User: A serine set between an aspartate and a leucine, at the start of a helix, is the landmark of this site on a carrier domain-containing protein from Pseudonocardia. My binder is an antibody Fv.

Target: MTTLTDDDARAIVLDALRAVAPGPELDALGPHDDLRDTLGLDSLDFLAVVRRVSERSGRRIEEDDYGRLGDLEGWVALLAGGG

Starting design: VH: EVQLVESGGGLVQPGGSLRLSCAASGFTLRYDLMNWVRQAPGKGLEWVGEIFNIPVFRTTHYAESVKGRFTISRDDSKNSLYLQMNSLKTEDTAVYYCARLTVELLSDDGLEFGFDPWGQGTTVTVSS VL: DIVMTQTPLSLSVTPGQPASISCKSSQSLPGIRIYSPMNWVLQKPGQSPQRLIYEDPKRVSGVPDRFSGSGSGTDFTLKISRVEAEDVGVYYCMQFRRPKTFGQGTKLEIK

Folding the sequences together gives this model.
């Protein structure tokens, strides 16, 4: 099992976010900014991000994980931190 | 096999209330974005609303025609979706379907959205 | 709200002949790194709506793909290369942004 670095995890998440919300808000995204509010993500966008991140990382993302995924660092912690 | 079954339709007077149920089998309903769609007699399809109730991403949304009158909820212990309809109007007469939103990966790394499965529908008639 | 406008609203086709259904959105539906936030729904006579299964064009050779979707921005097309009797019904386009909306439907009949 390959453990992602924080940088690799961040790159995967930012790529998935760019697929649904390209624009200057993404370029200026802080690690603790609320993704929904900052990027205007709806539930369709969220599901697309989850699917794409899961595919690119090889990590299954369960509903119990979703509560941790409100900001970039929550995503990175899930993918790189294990658990 | 994934399946959705609606129930609770019936005849109700204008101003009345009715609660529809949608029982899911073959998948865990809380993992998916669930929708209600309706079809008035002889008419096309109309989206009613959606639920994806996660604490960070609360996404209960409704069509303008039903906002304030209809409420979507779910009961995870029963793997069921509900539509509470209040202040019913004759224009709410329709067959009501529940449907699951899917996001599928295509061979070229693209994504495709769709409603699958759909339930069989339950009929609501709002009439004096 | 994004309005989806279908043409034609009714279509009568000889079996084995092609059919084409157009769907136009009132606003651009950008599909950055994904195909589109829209898809097609089929409702056969007397049945619930169902997801229209049209195949990935890159699927295994030797399995013909009678249904294909195309388009971007505001203009989308569903094509049926050879209409069969089981294809009768009403075809709806729909878009998945909020609020989700459907086209008026196109009734396909066999002539």
């Amino acid at each position: 099992m390959t453990t992602l670095t924080d940088d690799d995890a961040r790159a995967i998440v930012l790529d998935a976010l760019r697929a649904v919300a390209p624009g200057p808000e993404l370029d200026a995204l802080g690690p603790h900014d609320d993704l929904r509010d900052t990027l205007g993500l709806d539930s369709l966008d969220f599901l697309a991000v989850v699917r794409r991140v899961s595919e690119r990382s090889g990590r299954r993302i369960e509903e119990d994980d979703y509560g941790r995924l409100g900001d970039l660092e929550g995503w990175v912690a899930l993918l790189a931190g294990g658990g | 096999e994934v399946q959705l079954v609606e129930s609770g339709g019936g005849l109700v007077q204008p101003g009345g209330s009715l609660r529809l149920s949608c029982a899911a089998s073959g998948f865990t309903l809380r993992y998916d974005l669930m929708n209600w769609v309706r079809q008035a007699p002889g008419k096309g399809l109309e989206w009613v609303g959606e639920i994806f109730n996660i604490p960070v991403f609360r996404t209960t949304h409704y069509a303008e025609s039903v906002k304030g009158r209809f409420t979507i909820s779910r009961d995870d212990s029963k793997n069921s979706l509900y539509l509470q309809m209040n202040s019913l109007k004759t224009e709410d007469t329709a067959v009501y379907y529940c449907a699951r939103l899917t996001v599928e990966l295509l061979s070229d790394d693209g994504l495709e959205f769709g409603f699958d499965p759909w339930g069989q529908g339950t009929t609501v008639t709002v009439s004096s | 709200d994004i309005v989806m406008t279908q043409t034609p609203l009714s279509l009568s086709v000889t079996p084995g002949q092609p059919a084409s259904i157009s769907c136009k959105s009132s606003q651009s539906l950008p599909g950055i790194r994904i195909y589109s936030p829209m898809n097609w729904v089929l409702q056969k006579p007397g049945q619930s709506p169902q997801r229209l299964i049209y195949e990935d064009p890159k699927r295994v050779s030797g399995v013909p793909d009678r249904f294909s979707g195309s388009g971007s921005g505001t203009d989308f097309t569903l094509k049926i290369s050879r209409v069969e009797a089981e294809d009768v019904g009403v075809y709806y386009c729909m878009q998945f942004r909020r609020p989700k909306t459907f086209g008026q439907g196109t009734k396909l009949e066999i002539k």

How do they meet?

Reply: All structures and binding outcomes here are computed predictions, not measurements. Numbering runs sequentially along each chain, and binder residues are marked heavy or light.

That serine is target S43. Heavy F52 rests against it and target F46 and L47, while heavy L33 meets target L47 and heavy F113 meets target L44. Around this hydrophobic patch, salt bridges join heavy R30 to target E63 and D64, heavy D109 to target R52, and light R97 to target D45. Each variant is built on and compared with the best design so far, the reference.

User: Is heavy F52→I beneficial, detrimental or neutral?

Reply: Neutral, by prediction, so the reference stays. Isoleucine keeps the contact with target S43 but not the ring's contacts with target F46 and L47, and heavy D109 loses a backbone hydrogen bond to target R52. Heavy I54 now reaches target L47, which may compensate.

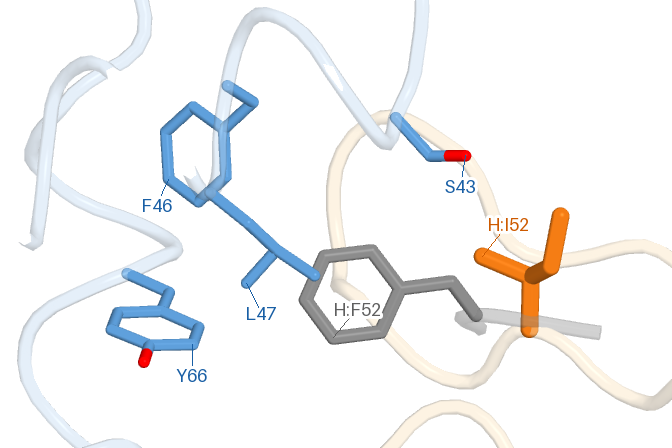
Heavy F52→I is shown with target S43, F46, L47 and Y66, the old side chain in gray, the new in orange and the target in blue. Throughout, dashed lines are the polar contacts of just the one model drawn; the text goes by what most predictions agree on, which may be fewer bonds.

User: Which binds more tightly, heavy Y31→H/L101→I or the reference?

Reply: Neither; their predicted binding looks equivalent, and the reference stands. Heavy H31 lies against target E63 as the tyrosine does. Heavy L101 only grazes target L44 and L47, and isoleucine grazes just the former. Heavy V103 gains a backbone hydrogen bond to target R51, while heavy L105 leaves target E55, perhaps an even trade.

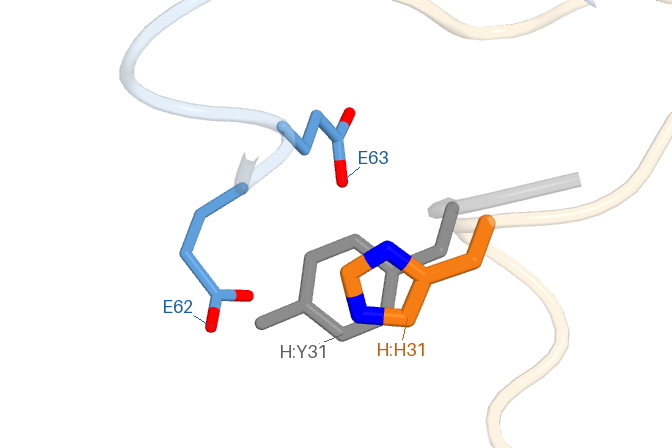
Heavy Y31→H is shown with target E62 and E63.

User: Does heavy L101→M strengthen or weaken binding?

Reply: Neither; predicted binding stays about the same, so it is not kept. The longer, flexible methionine turns a glancing touch on target L44 into proper packing. However, heavy D109 now sits near the like charge of target E55, which may offset that gain.

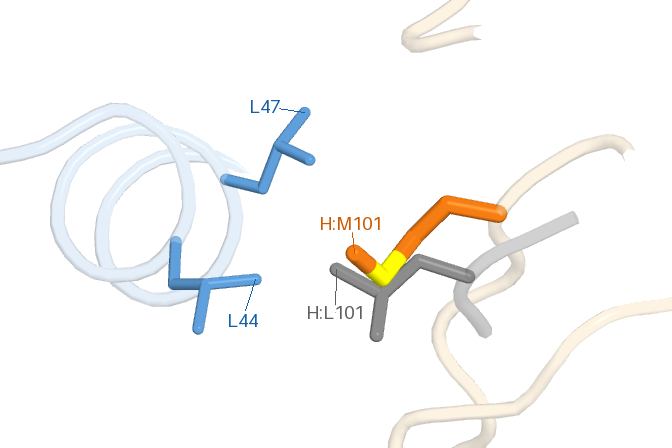
Heavy L101→M appears beside target L44 and L47.

User: Can you tell me whether heavy F57→Q damages the interface?

Reply: Binding is expected to hold, and the reference is unchanged. The phenylalanine in CDR-H2 lies against target R36 and F46, whereas polar glutamine finds no lasting partner. Light Y35 picks up target L44, possibly making up for the missing ring.

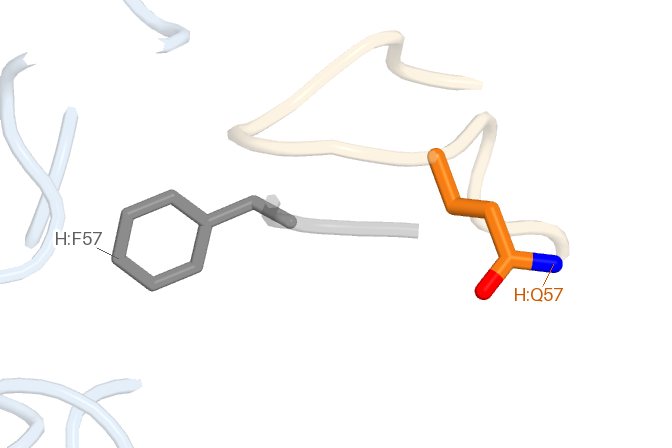
Heavy F57→Q is shown with the old binder laid onto the new pose and no target residue close enough to draw.

User: Choose a label for light R97→K: beneficial, detrimental or neutral.

Reply: Neutral in the predictions, so arginine stays. Lysine preserves this CDR-L3 salt bridge to target D45 and adds one to target D42, and light Y35 meets target V20. Either positive side chain suits these acids, but exposed salt bridges often add little because water competes for the charges.

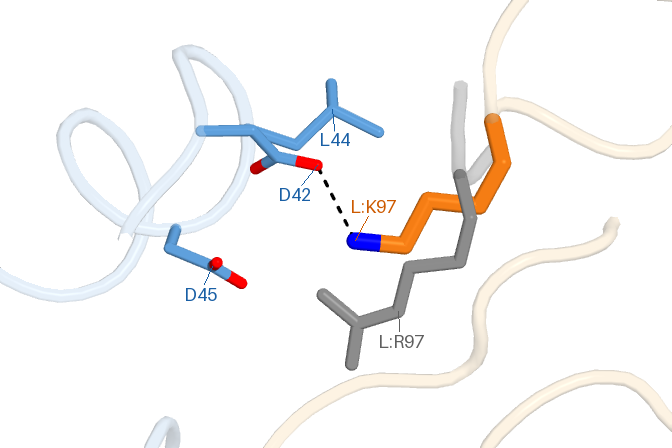
Light R97→K is drawn with target D42, L44 and D45.

User: Compare light F96→E with the reference: which binds more tightly?

Reply: The reference is predicted to. The phenylalanine in CDR-L3 only brushes target L44, yet with glutamate the binder cannot be placed reliably. A charge beside that hydrophobic leucine may be costly, though there are no dependable new contacts to confirm it.

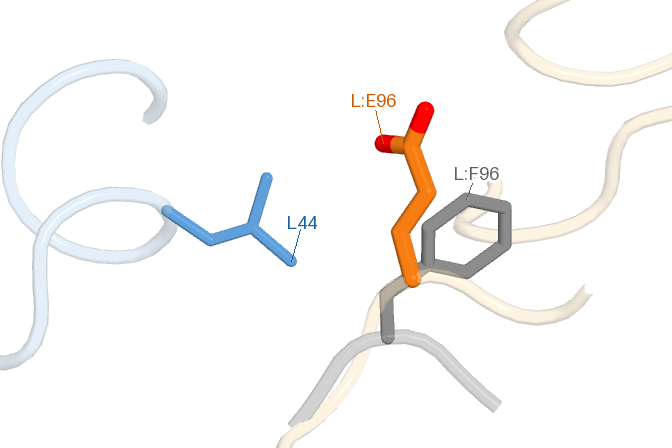
Light F96→E appears beside target L44.

User: Is heavy E50→Y/D109→Y predicted to strengthen or weaken binding?

Reply: Predicted to weaken it, so both are dropped. In the reference, heavy E50 has no steady partner on the target, while heavy D109 holds target R52 by a salt bridge and a backbone hydrogen bond. The variant's pose is uncertain. Losing the charge pair or adding bulky rings could be responsible, and neither substitution can be blamed alone.

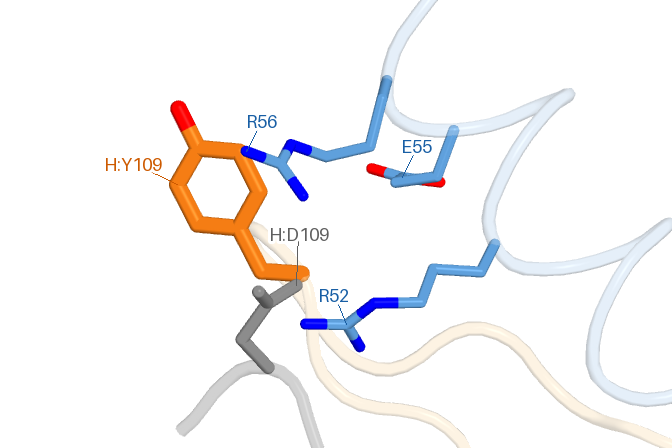
Heavy D109→Y is shown with target R52, E55 and R56, the variant laid onto the earlier design's pose.

User: Would heavy R30→Y with light R97→V damage the interface?

Reply: No, predicted binding holds, although the reference stays. Heavy Y30 merely skims target E63 and Y66 in place of the salt bridges to target E63 and D64, and light V97 gives up target D45. Light R98 forms a bridge to target D42, which may help. Neither original arginine appears essential.

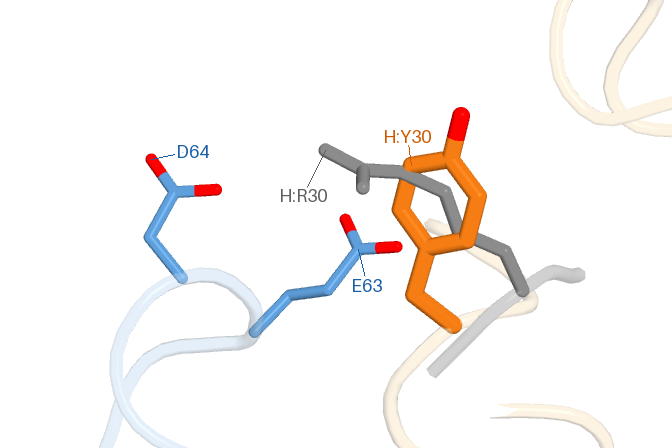
Heavy R30→Y is drawn with target E63 and D64.

User: Which label fits heavy L33→T: beneficial, detrimental or neutral?

Reply: Detrimental, as computed, and it is discarded. The leucine in CDR-H1 sits against target L47, and with threonine no trustworthy pose emerges. A shorter, more polar side chain probably covers that hydrophobic surface poorly.

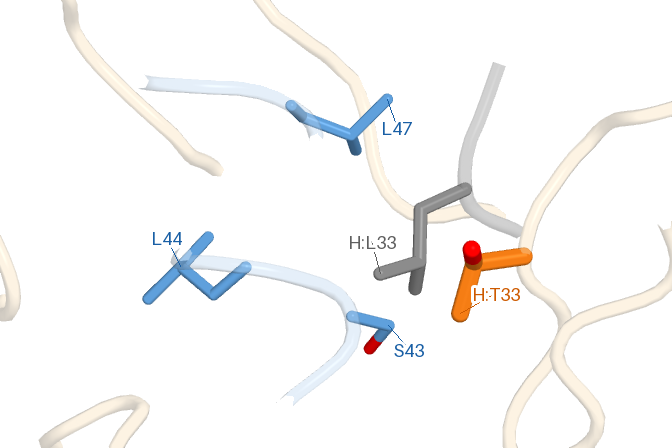
Heavy L33→T appears with target S43, L44 and L47.

User: Between heavy I54→V and the reference, which binds more tightly?

Reply: The variant, by prediction, and it becomes the reference. Isoleucine contacts target F46 and Y66. Valine, one carbon smaller, keeps target Y66, while heavy V56 takes over target F46. The trim may let CDR-H2 settle more comfortably against the two rings.

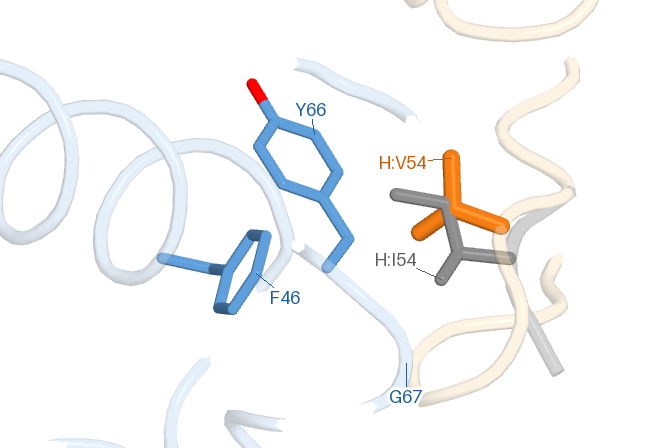
Heavy I54→V is shown with target F46, Y66 and G67.

User: Does heavy R58→H with light R33→E strengthen or weaken binding?

Reply: The pair is predicted to weaken it and is not kept. Heavy position 58 grazes target R36 either way. Light R33 rests on target A19, whereas glutamate only brushes target A19 and R52.

The pose also shifts. Heavy L33 moves from target L47 to L44, and heavy V103 and L105 lose target R51 and E55. Target R51 gains a salt bridge with light E55 but also approaches the like charge of light K58. The lost packing may explain the decline, though the two substitutions cannot be separated.

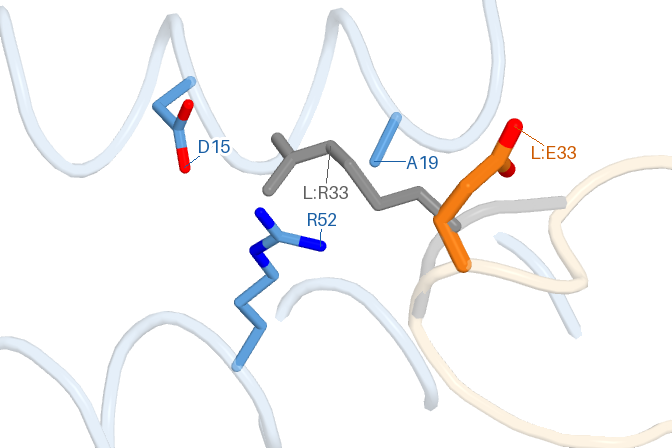
Light R33→E is drawn with target D15, A19 and R52.

User: Does heavy N53→D damage the interface?

Reply: No, it is expected to benefit binding, and it joins heavy V54 in the reference. Neither asparagine nor aspartate makes a lasting contact with the target, but nearby heavy P55 now lies against target Y66. An indirect effect on the shape of CDR-H2 is plausible, although the contacts do not establish it.

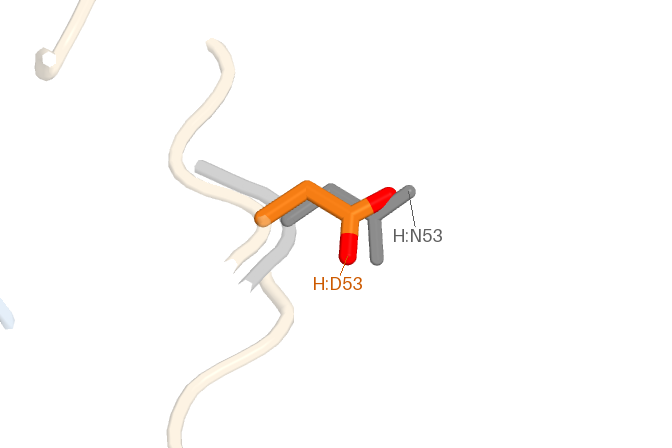
Heavy N53→D is shown with no target residue near enough to draw.

User: Would you call heavy Y31→M/F113→D beneficial, detrimental or neutral?

Reply: Strongly detrimental in the predictions, so the reference stands. Heavy M31 retains the tyrosine's contacts with target E63 and Y66, but heavy D113 loses the ring's hold on target L44. Heavy L33, L101 and V103 also come away from target L47, L44 and R51, respectively. Target R51 instead pairs with light E55, close to the positive light K58. Putting a charge at the hydrophobic patch is the likelier cause, but no variant isolates it.

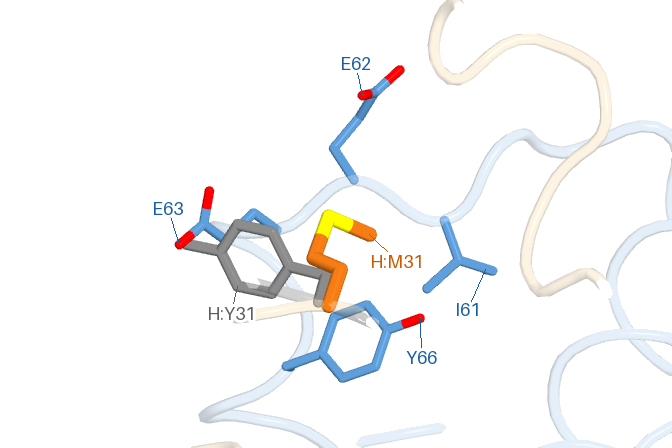
Heavy Y31→M appears with target I61, E62, E63 and Y66.

User: Which is the tighter binder, heavy V103→M or the reference?

Reply: The reference, as modelled. Valine in CDR-H3 contacts target R51. Methionine keeps that contact, adds a backbone hydrogen bond there and reaches target L47, yet heavy P55 loses target Y66. The longer side chain may disturb how CDR-H2 sits, so more local contacts need not mean a better fit.

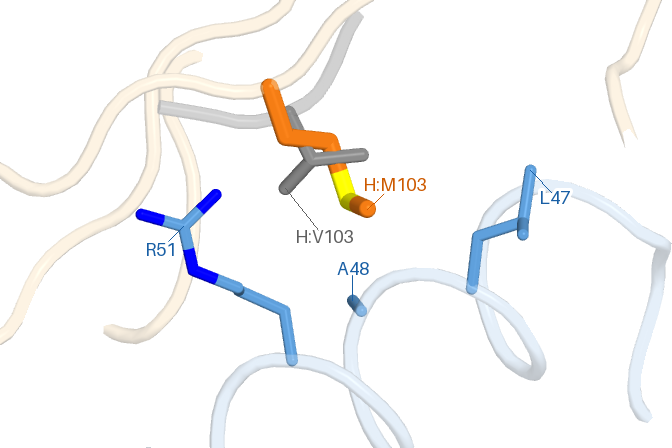
Heavy V103→M is shown with target L47, A48 and R51.

User: Should light G31→R/Y35→H strengthen or weaken binding?

Reply: It is predicted to strengthen it, and both substitutions enter the reference. Light R31 just touches target A19, where glycine has no steady contact. Light H35 gives up the tyrosine's packing against target V20 and A48 and its hydrogen bond to target D45. Light I34 leaves target A19 and R52, while light R33 settles against the latter. CDR-L1 seems to rearrange, but these contacts do not explain the gain or show which substitution supplies it.

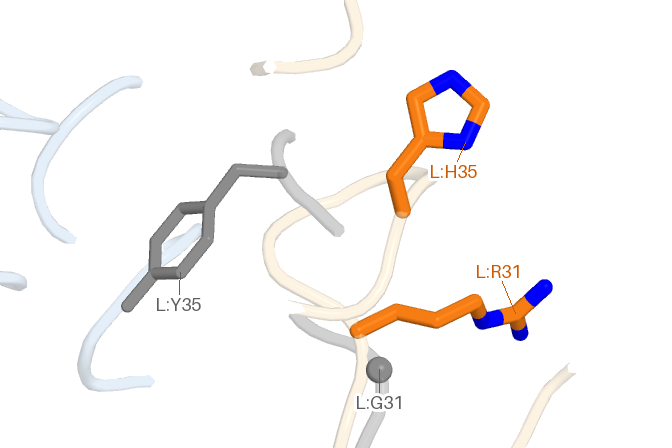
Light G31→R/Y35→H is shown with the old binder laid onto the new pose and no target residue close enough to draw.

User: Could you tell me whether heavy L33→Y/F113→M damages the interface?

Reply: Yes, predicted binding suffers badly, and the variant is set aside. Heavy L33 and F113 cover target L47 and L44 in the reference, and replacing both leaves no reliable pose. Tyrosine may be too bulky, or methionine a poor stand-in for a flat ring; their shares are unknown.

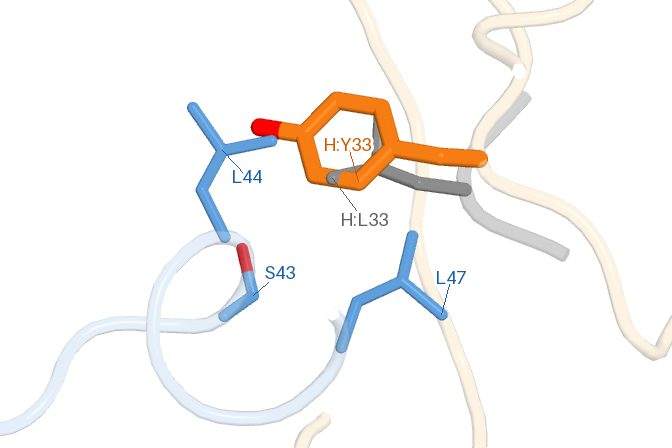
Heavy L33→Y is drawn with target S43, L44 and L47.

User: Which design is best overall?

Reply: The one carrying heavy N53→D/I54→V and light G31→R/Y35→H. Its predicted binding is far better than the starting design's, and its interface is modelled with confidence.

Final design: VH: EVQLVESGGGLVQPGGSLRLSCAASGFTLRYDLMNWVRQAPGKGLEWVGEIFDVPVFRTTHYAESVKGRFTISRDDSKNSLYLQMNSLKTEDTAVYYCARLTVELLSDDGLEFGFDPWGQGTTVTVSS VL: DIVMTQTPLSLSVTPGQPASISCKSSQSLPRIRIHSPMNWVLQKPGQSPQRLIYEDPKRVSGVPDRFSGSGSGTDFTLKISRVEAEDVGVYYCMQFRRPKTFGQGTKLEIK

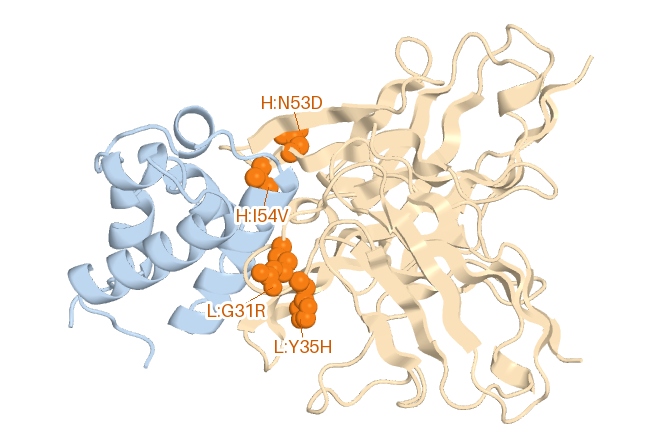
The whole final complex is shown with the target pale blue, the binder pale orange and the side chains that differ from the start as orange spheres.

User: What does this target want from a binder?

Reply: The predictions favor well-fitted hydrophobic cover for target L44, F46 and L47. Heavy L101, heavy F113 and light F96 gather around target L44, heavy L33 meets target L47, and heavy F52 spans target S43, F46 and L47. In CDR-H2 they favor aspartate at heavy 53 and a compact valine at heavy 54, with heavy P55 and V56 against target Y66 and F46. Valine also fares better than methionine at heavy 103, and light R31 and H35 are favored as a pair.

At the rim, the final design matches charges: heavy E104 with target R51, heavy D109 with target R52 and R56, and light R33 with target D15. Variants replacing heavy D109 or light R33 fare worse, though each carries a second substitution. Heavy 30, 31, 52, 57 and 101 and light 97 each tolerate some change.

The predictions argue against threonine at heavy 33, glutamate at light 96 and, less certainly, replacing heavy F113. Above all, they favor keeping nonpolar side chains of suitable size against target L44 and L47.